Mutating a nanobody against a DUF3617 domain-containing protein

The target is a DUF3617 domain-containing protein from Pseudomonadaceae: MKIRITTLTLVACLSATPLQAQVIDPGLWEITSPNMEIDGWKMPSVPEILGSLPQEQRQNMEGILRQRGVELAGQDVRVCLTREQVEANELPLQDPQSGCRQQITDRNASAWKFRFECPDTRGTGEARFISSKEFQTTIDSTFTTGNVERSGKVETHSRWLQADCGAVKPVQ

The starting binder is a nanobody, numbered sequentially along its chain: QVQLVESGGGLVQAGGSLRLSCAASGSIFGIFSMGWYRQAPGKQRELVAAILNIFLRLYADSVKGRFTLSRDNAKNTVYLQMNSLKPEDTAVYYCNVLTEGGYWGQGTQVTVSS

Predicted structure:
């Protein structure tokens, strides 16, 4: 007379599977640095700003970026994300020196939505995860200059290159 | 072209604070991509802090954690808050746009006494 351990027990275990969180892989990432648009006006990108500087200034800023783990690669940047950083369950690539604070407002398997608040701007964004090796980020900001409220929009693409970061320091 | 004008320098004791101002005239976009520089007697002008875009700030290692950039979009002005000042921070401070067409002003003198 026996145990009718049923498929229900197996189904219950399967329905209690781990959360479907998008986790990106640690390693060397390449990130586009596009032009931000403010009310349809195209601002220069970070590589364009650096490329337009006198050599001394450019070398200085590239050196500072490199010490923070940001390496220029043409029109893109490369950063090293550690396992600790990708497992923190927080938005990666935050600049703590910006004075900005970010909050994840919605999270599902394919996208994280967030709100950010900086001393001089505020807005929302969305990170869309194509895979553990590729995601897109859209940022929409609002701020006031003089008596005019303005909006800014930027989209970035990020792709994983390799596990070994080589000479690129962990991003800070 | 954008004109950036520095102010707010002065004499302060070591450990003290100062706030420098960089006011833009002409175009509002000059405060979205600008740098603070300093030049001490007998030394080359060096970058100490920069705004590259709305989100990205850079600081030289010598000032990281002590100096803070902020932007007042309504006043078309960028501030450099300098805390925990040291005698080696003594210099003339300049601000300039990071794009082409920048102009060096007279700067603002910061003197930190021991």
């Amino acid at each position: 007379m026996k145990i009718r351990i049923t498929t229900l027990t197996l189904v219950a275990c399967l329905s209690a599977t781990p959360l479907q969180a998008q986790v990106i892989d640690p390693g060397l990432w390449e990130i586009t640095s596009p032009n931000m648009e403010i009310d349809g006006w195209k601002m220069p990108s970070v590589p364009e700003i650096l490329g337009s500087l006198p050599q001394e200034q450019r070398q200085n800023m590239e050196g500072i970026l490199r010490q923070r783990g940001v390496e220029l690669a043409g029109q893109d940047v490369r950063v090293c994300l550690t396992r600790e950083q990708v497992e923190a369950n927080e938005l990666p690539l935050q600049d703590p020196q910006s004075g900005c604070r970010q909050q994840i407002t919605d999270r599902n398997a394919s996208a994280w939505k967030f709100r950010f608040e900086c001393p001089d701007t505020r807005g929302t964004g969305e990170a869309r995860f194509i895979s553990s090796k590729e995601f897109q980020t859209t940022i929409d900001s609002t701020f006031t200059t003089g008596n005019v409220e303005r909006s800014g929009k930027v989209e970035t693409h990020s792709r994983w290159l390799q596990a070994d970061c080589g000479a690129v320091k962990p991003v800070q | 072209q954008v004109q950036l004008v520095e102010s707010g320098g002065g004499l302060v004791q070591a450990g003290g604070s100062l706030r420098l101002s960089c006011a833009a005239s002409g175009s509002i976009f000059g405060i979205f991509s600008m740098g603070w520089y300093r030049q001490a007697p007998g030394k080359q002008r060096e970058l100490v802090a920069a705004i590259l875009n709305i989100f990205l700030r850079l600081y030289a290692d010598s000032v990281k954690g002590r100096f803070t950039l902020s932007r007042d979009n309504a006043k078309n002005t960028v501030y450099l808050q300098m805390n925990s000042l040291k005698p080696e921070d003594t210099a003339v401070y300049y601000c300039n746009v990071l794009t082409e067409g920048g102009y060096w002003g007279q700067g603002t003198q910061v003197t930190v006494s021991s």

Nothing here is measured in a laboratory: all structures and outcomes are computational predictions.

The first round combines the binder mutations R57Y, L58M and T99W. In CDR2, Arg57 forms a salt bridge with the target's Asp120 and a backbone hydrogen bond to its Arg68, while Leu58 rests on the target's helical Met61, Ile64, Leu65 and Arg68. Thr99 in CDR3 meets the target's Pro44. The predicted effect on binding is unfavorable, so the starting design remains the current lead. Met58 keeps most of the helix contacts, but Tyr57 and Trp99 only graze the target. The lost salt bridge may contribute, although no mutation is isolated.

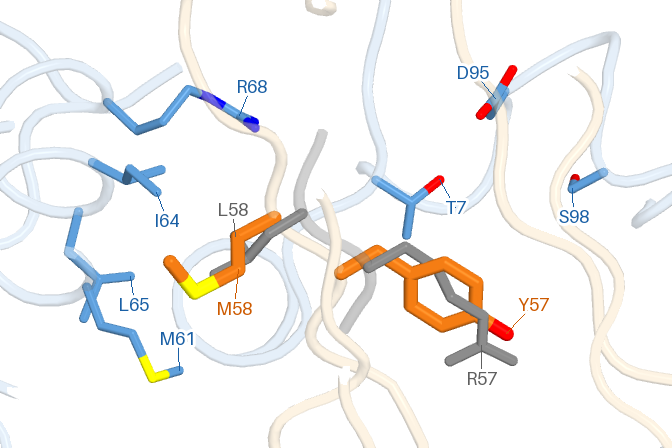
L58M and R57Y near the target's Met61, Ile64, Leu65 and Arg68, with old side chains gray, new ones orange and target residues blue. In every panel, a dashed line is a polar contact in that particular model; the text follows the consensus of the predictions, so the two can differ.

Next comes F29L in CDR1, where Phe29 lies against the target's Ile38, Trp41 and Met43. The computed verdict is neutral, and the lead stands. Leu29 retains only Met43, which suggests that the ring's wider reach is dispensable here.

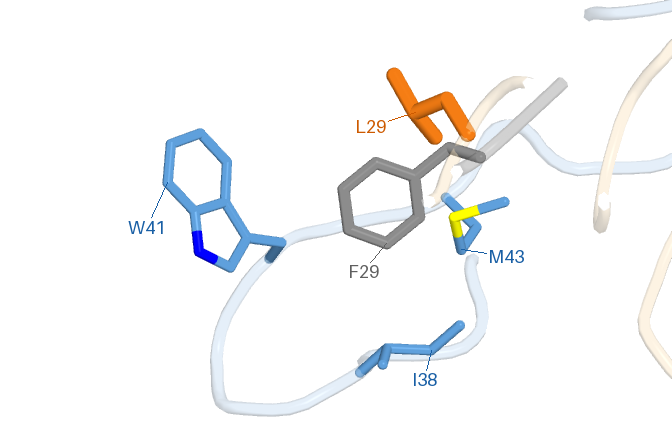
F29L with the target's Ile38, Trp41 and Met43.

The third round brings together F29I, A50D and L58D. Phe29 and Leu58 cover the hydrophobic patches just described, and Ala50 in CDR2 brushes the target's Met61. With this variant, binding is expected to fall sharply, and it is discarded. No reliable pose emerges, so its contacts are unknown. Carboxylates beside a nonpolar helix face would plausibly be costly to desolvate.

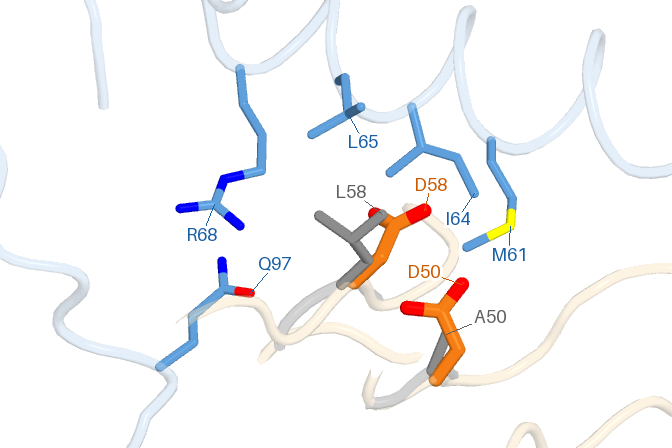
L58D and A50D laid onto the earlier design's pose, near the target's Met61, Ile64, Leu65 and Arg68.

F32I, L52I and L98I follow. Phe32 in CDR1 contacts the target's Met43 and Phe143, Leu52 in CDR2 its Val46 and Met61, and Leu98 in CDR3 its Ile49. In predicted binding, the variant is inferior to the current lead and is dropped. Ile98 extends to the target's Leu53 and Met61, but Ile32 has no stable contact and Ile52 only light ones. Branching close to the backbone may fit those two sites poorly.

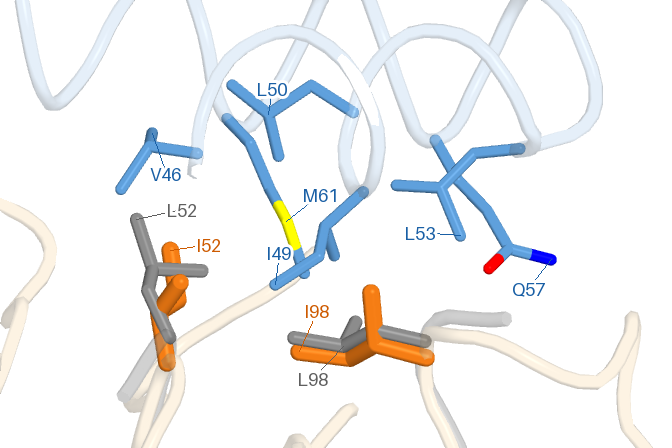
L98I and L52I with the target's Val46, Ile49, Leu53 and Met61.

Round five tests L56I in CDR2, where Leu56 skims the target's Val46, Arg68 and Asp95. Predicted affinity is essentially unchanged, and leucine stays. Ile56 skims only Val46, consistent with a peripheral position that accepts either shape.

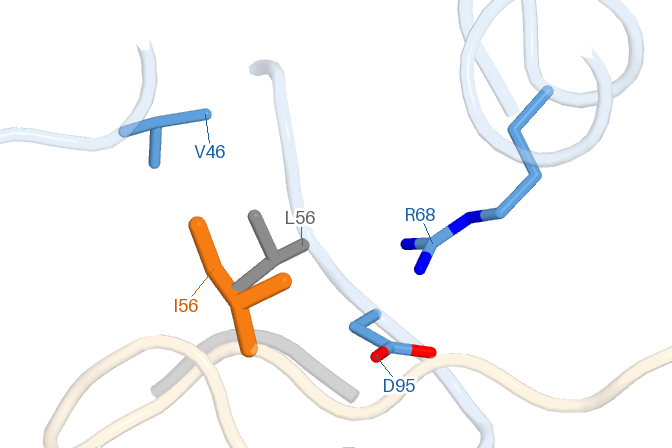
L56I with the target's Val46, Arg68 and Asp95.

G101P alters a CDR3 glycine that has no persistent target contact. The modelled effect on binding is favorable, and the variant becomes the current lead. Pro101 settles against the target's Leu53, although the binder's Ile28 and Phe29 lose the target's Thr145 and Trp41, respectively. Proline probably helps by adding nonpolar surface and stiffening the loop.

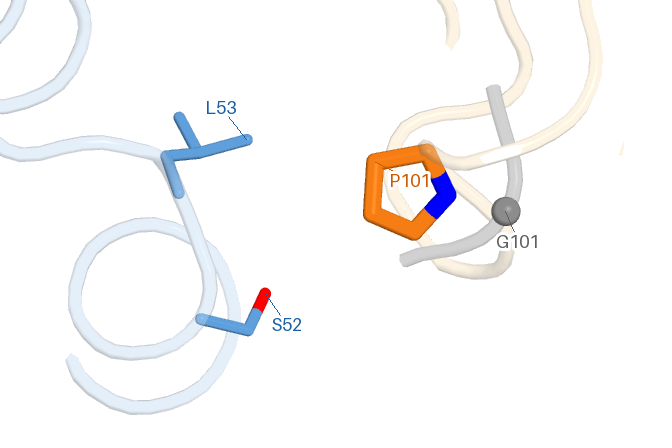
G101P with the target's Ser52 and Leu53.

The seventh round applies F32L, S33G and T99N. Phe32 now touches the target's Ile38, Met43 and Phe143, Ser33 in CDR1 lightly meets its Met43 and Ile49, and Thr99 rests on its Pro44. The predicted verdict is a large loss, leaving the lead intact. Neither Leu32 nor Gly33 holds a contact, and Asn99 only grazes the target's Pro44 and Ser52. Both aliphatic replacements of Phe32 have disengaged, hinting that the ring matters, though neither is tested alone.

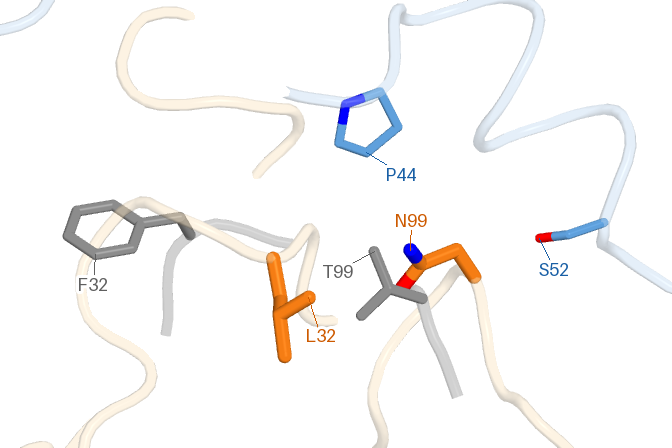
F32L and T99N near the target's Pro44 and Ser52, with the old binder laid onto the new pose.

I28T and S33V both lie in CDR1. Ile28 makes glancing contact with the target's Arg150, as Ser33 does with its Met43 and Ile49. With this pair, binding is expected to increase, and both mutations are carried forward. Val33 packs against the target's Ile49, while Thr28 stays marginal. The binder's Phe29 also gains the target's Arg150, and framework Asn73 hydrogen-bonds to the backbone of the target's Thr144. Valine probably suits its nonpolar neighbour better than serine does, but the credit cannot be divided.

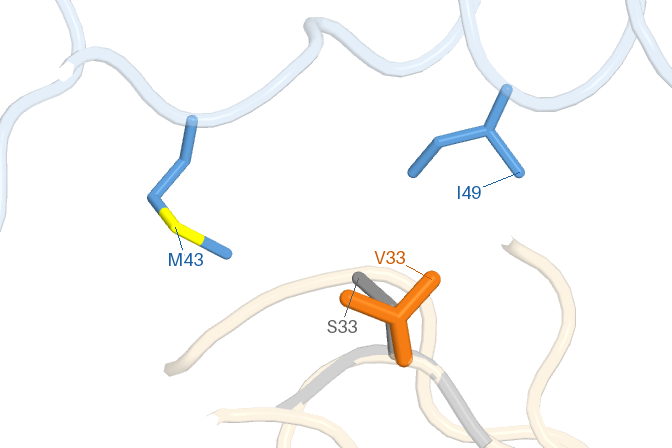
S33V with the target's Met43 and Ile49.

Round nine pairs F29D with Y59F. Phe29 lies on the target's Ile38, Met43 and Arg150, and Tyr59 in CDR2 on its Gln97. The pair presumably makes the binder far inferior to the current lead in predicted binding, and is set aside. Asp29 forms a salt bridge with Arg150 but gives up the hydrophobic contacts, while Phe59 only brushes the target's Ile64 and Arg68. An ion pair may be poor compensation for that packing.

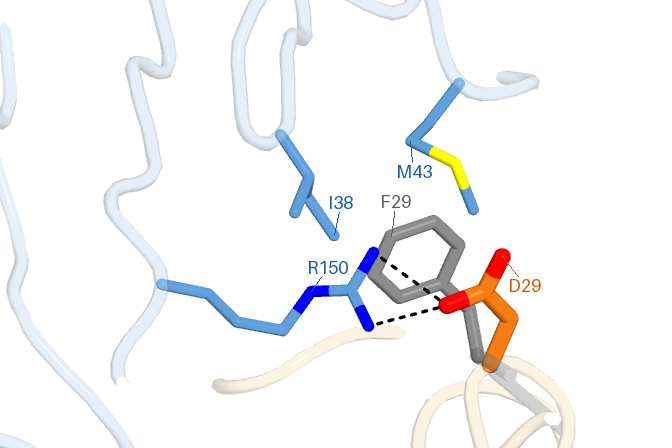
F29D with the target's Ile38, Met43 and Arg150.

L98A shortens a leucine that now spans the target's helical Ile49 and Met61 and the Leu53 between them. Predicted affinity is greatly reduced, so leucine is retained. Ala98 scarcely reaches Ile49 and Leu53, and new binder contacts with the target's Gln57 and Asn60 do not compensate. This single mutation suggests that the site needs hydrophobic bulk.

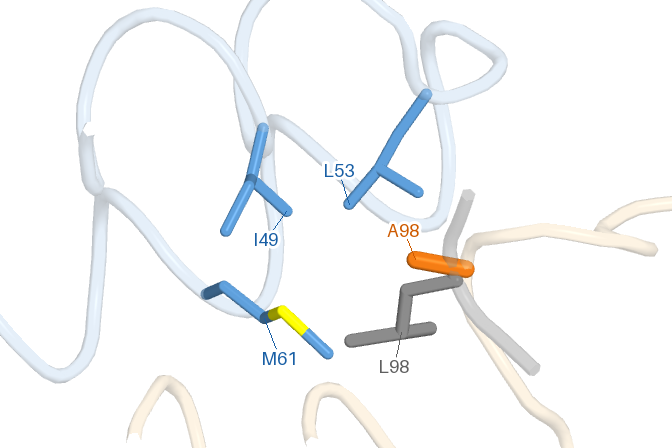
L98A with the target's Ile49, Leu53 and Met61.

The eleventh round combines N53I, F55Y and N96G. In CDR2, Asn53 grazes the target's Val46, and Phe55 sits on its strand residues Phe116 and Ile139. Asn96 in CDR3 grazes the target's Gln57. The computed effect on binding is strongly unfavorable, and none is kept. Ile53 gains the target's Met36, but Tyr55 loses close packing and Gly96 has no lasting contact. A hydroxyl may be unwelcome against these nonpolar strand residues.

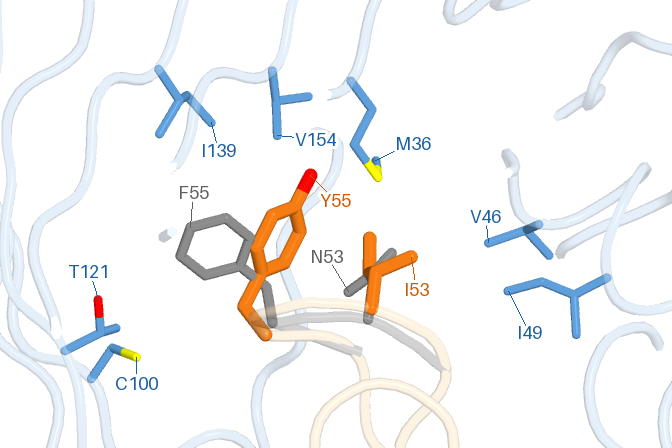
F55Y and N53I near the target's Met36, Val46 and Ile139.

F55W and N96M revisit Phe55, on the target's Phe116 and Ile139, and Asn96, beside its Gln57. The predicted verdict is a loss, and the lead holds. Both new side chains touch the target only lightly, and the binder's Asn73 loses its hydrogen bond to the target's Thr144. Since tyrosine and tryptophan both pack more loosely, the site may be sized for phenylalanine, though other mutations accompany each.

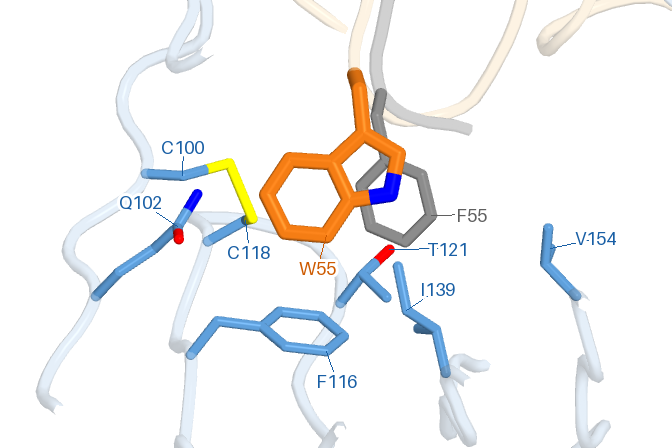
F55W with the target's Phe116, Cys118 and Ile139.

Round thirteen introduces F29L, I31P and M34V into CDR1. Phe29 contacts the target's Ile38, Met43 and Arg150, whereas Ile31 and Met34 have no regular target partner. With these mutations, binding is expected to decrease greatly, and the lead is unchanged. None of the new residues engages the target, and the binder's Leu98 loses the target's Leu53. Position 34 usually faces a nanobody's core, so valine might disturb the loop's support, but the contacts do not establish this.

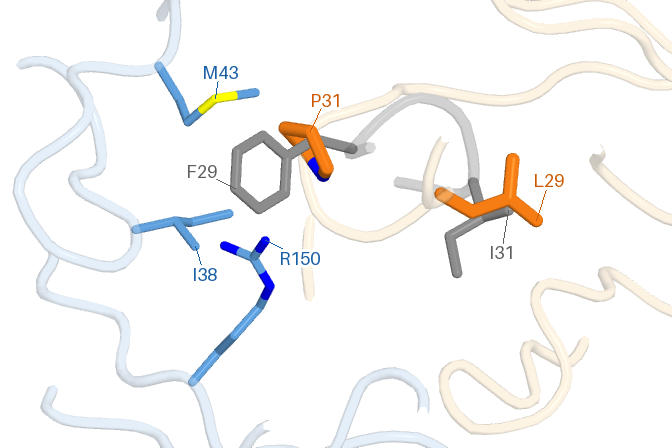
F29L and I31P near the target's Ile38, Met43 and Arg150.

The next round combines F29L and I31P with N53G. Again Phe29 lies on the target's Ile38, Met43 and Arg150 and Ile31 is unengaged, while Asn53 skims the target's Val46. In predicted binding, this variant is superior to the current lead and replaces it. Leu29 now packs against the target's Ile38, Trp41 and Met43. Pro31 and Gly53 contribute little directly, but the binder's Phe32 and Ile54 gain the target's Ile38, and Leu52 gains its Ile49. Glycine may let CDR2 settle closer. The contrast with the previous round points to adding N53G, omitting M34V, or both.

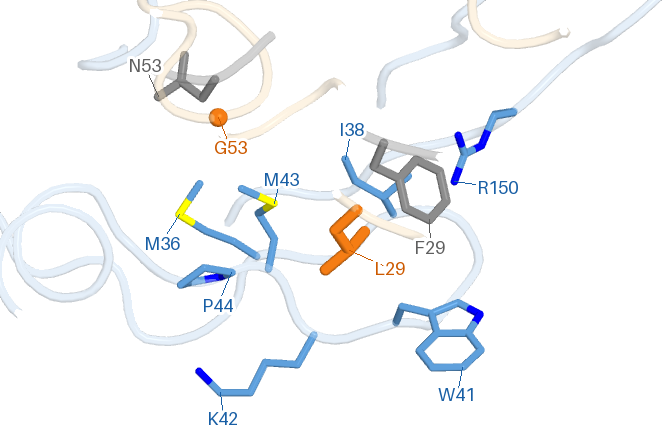
F29L and N53G near the target's Ile38, Trp41 and Met43.

L29I and L98D change two leucines, the former on the target's Ile38, Trp41 and Met43 and the latter on its Ile49, Leu53 and Met61. Modelled affinity is sharply reduced, and both leucines stay. The pose shifts, Ile29 disengages, and Asp98 merely brushes Leu53. As with alanine, loss of hydrophobic bulk at position 98 is a likely cause, perhaps compounded by charge and by the branching of Ile29.

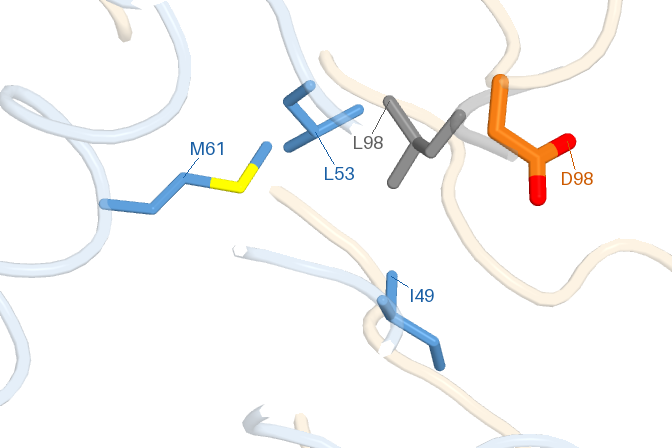
L98D with the target's Ile49, Leu53 and Met61.

L52I, L56D and Y59S all fall in CDR2. Leu52 packs against the target's Val46, Ile49 and Leu50, Leu56 grazes its Val46 and Leu65, and Tyr59 grazes its Ile64. The predicted effect on binding is strongly unfavorable, so the lead is retained. Ile52 keeps only Val46, and Ser59 remains marginal. Asp56 reaches the target's Thr7 and Leu8, hydrogen-bonding to the latter's backbone. Thinner packing at position 52 may outweigh this gain.

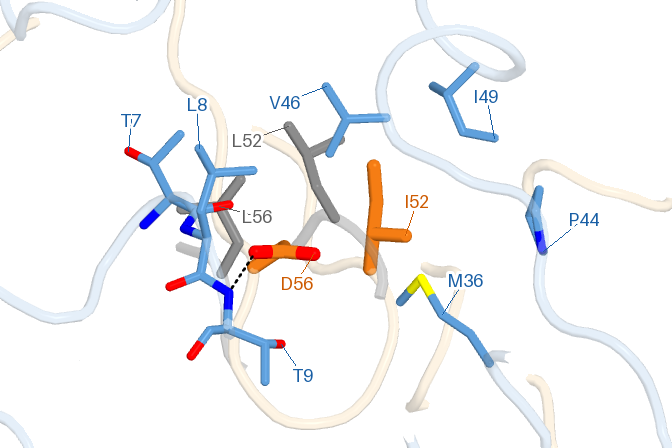
L56D and L52I near the target's Thr7, Leu8, Val46 and Ile49.

Round seventeen applies L52Y alone to the leucine resting on the target's Val46, Ile49 and Leu50. The computed verdict is a large loss, and leucine is kept. Tyr52 contacts the target's Met43, Val46 and Ile49 and hydrogen-bonds to the backbone of its Pro44. However, the binder's Leu29, Val33 and Ile54 lose the target's Met43, Ile49 and Ile38, respectively. The larger ring seems to gain contacts at its neighbours' expense.

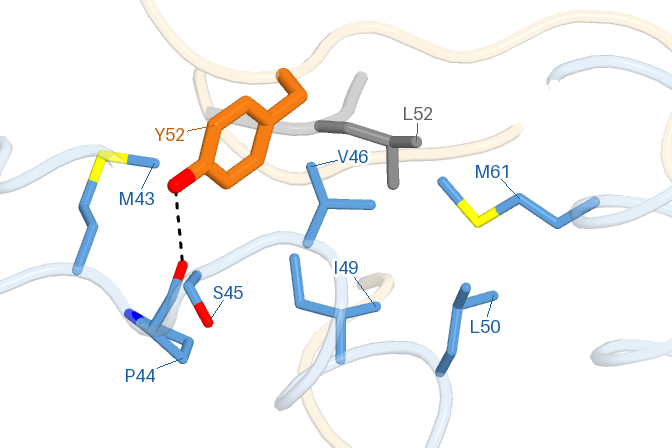
L52Y with the target's Met43, Pro44, Val46, Ile49 and Leu50.

The best design overall comes from round fourteen and carries I28T, F29L, I31P, S33V, N53G and G101P. Its interface is modelled with confidence, and it is predicted to bind far better than the starting nanobody. Its sequence is: QVQLVESGGGLVQAGGSLRLSCAASGSTLGPFVMGWYRQAPGKQRELVAAILGIFLRLYADSVKGRFTLSRDNAKNTVYLQMNSLKPEDTAVYYCNVLTEPGYWGQGTQVTVSS

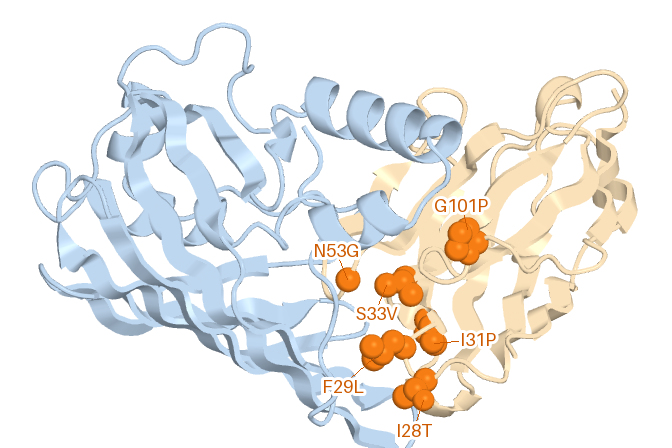
The final complex, with the target pale blue, the binder pale orange and side chains that differ from the start as orange spheres.

For this target, the predictions favor closely fitted hydrophobic side chains. The target's helical face, from Val46 to Leu65, is covered by the binder's Leu52, Leu58 and Leu98, with Val33 and Pro101 alongside. Single mutations give the firmest evidence, supporting leucine over tyrosine at 52, leucine over alanine at 98, and proline over glycine at 101. The target's Ile38, Trp41, Met43 and Phe143 appear to suit leucine or phenylalanine at binder position 29 and phenylalanine at 32, while its Phe116 and Ile139 suit Phe55. The binder's Arg57 and Arg71 supply salt bridges to the target's Asp120 and seem worth preserving.

The predictions disfavor aspartate on the hydrophobic patches, isoleucine at binder positions 29, 32 and 52, and larger rings at 55, although these lessons rest on combined mutations. A new hydrogen bond or salt bridge is not expected to pay for the loss of well-fitted nonpolar packing.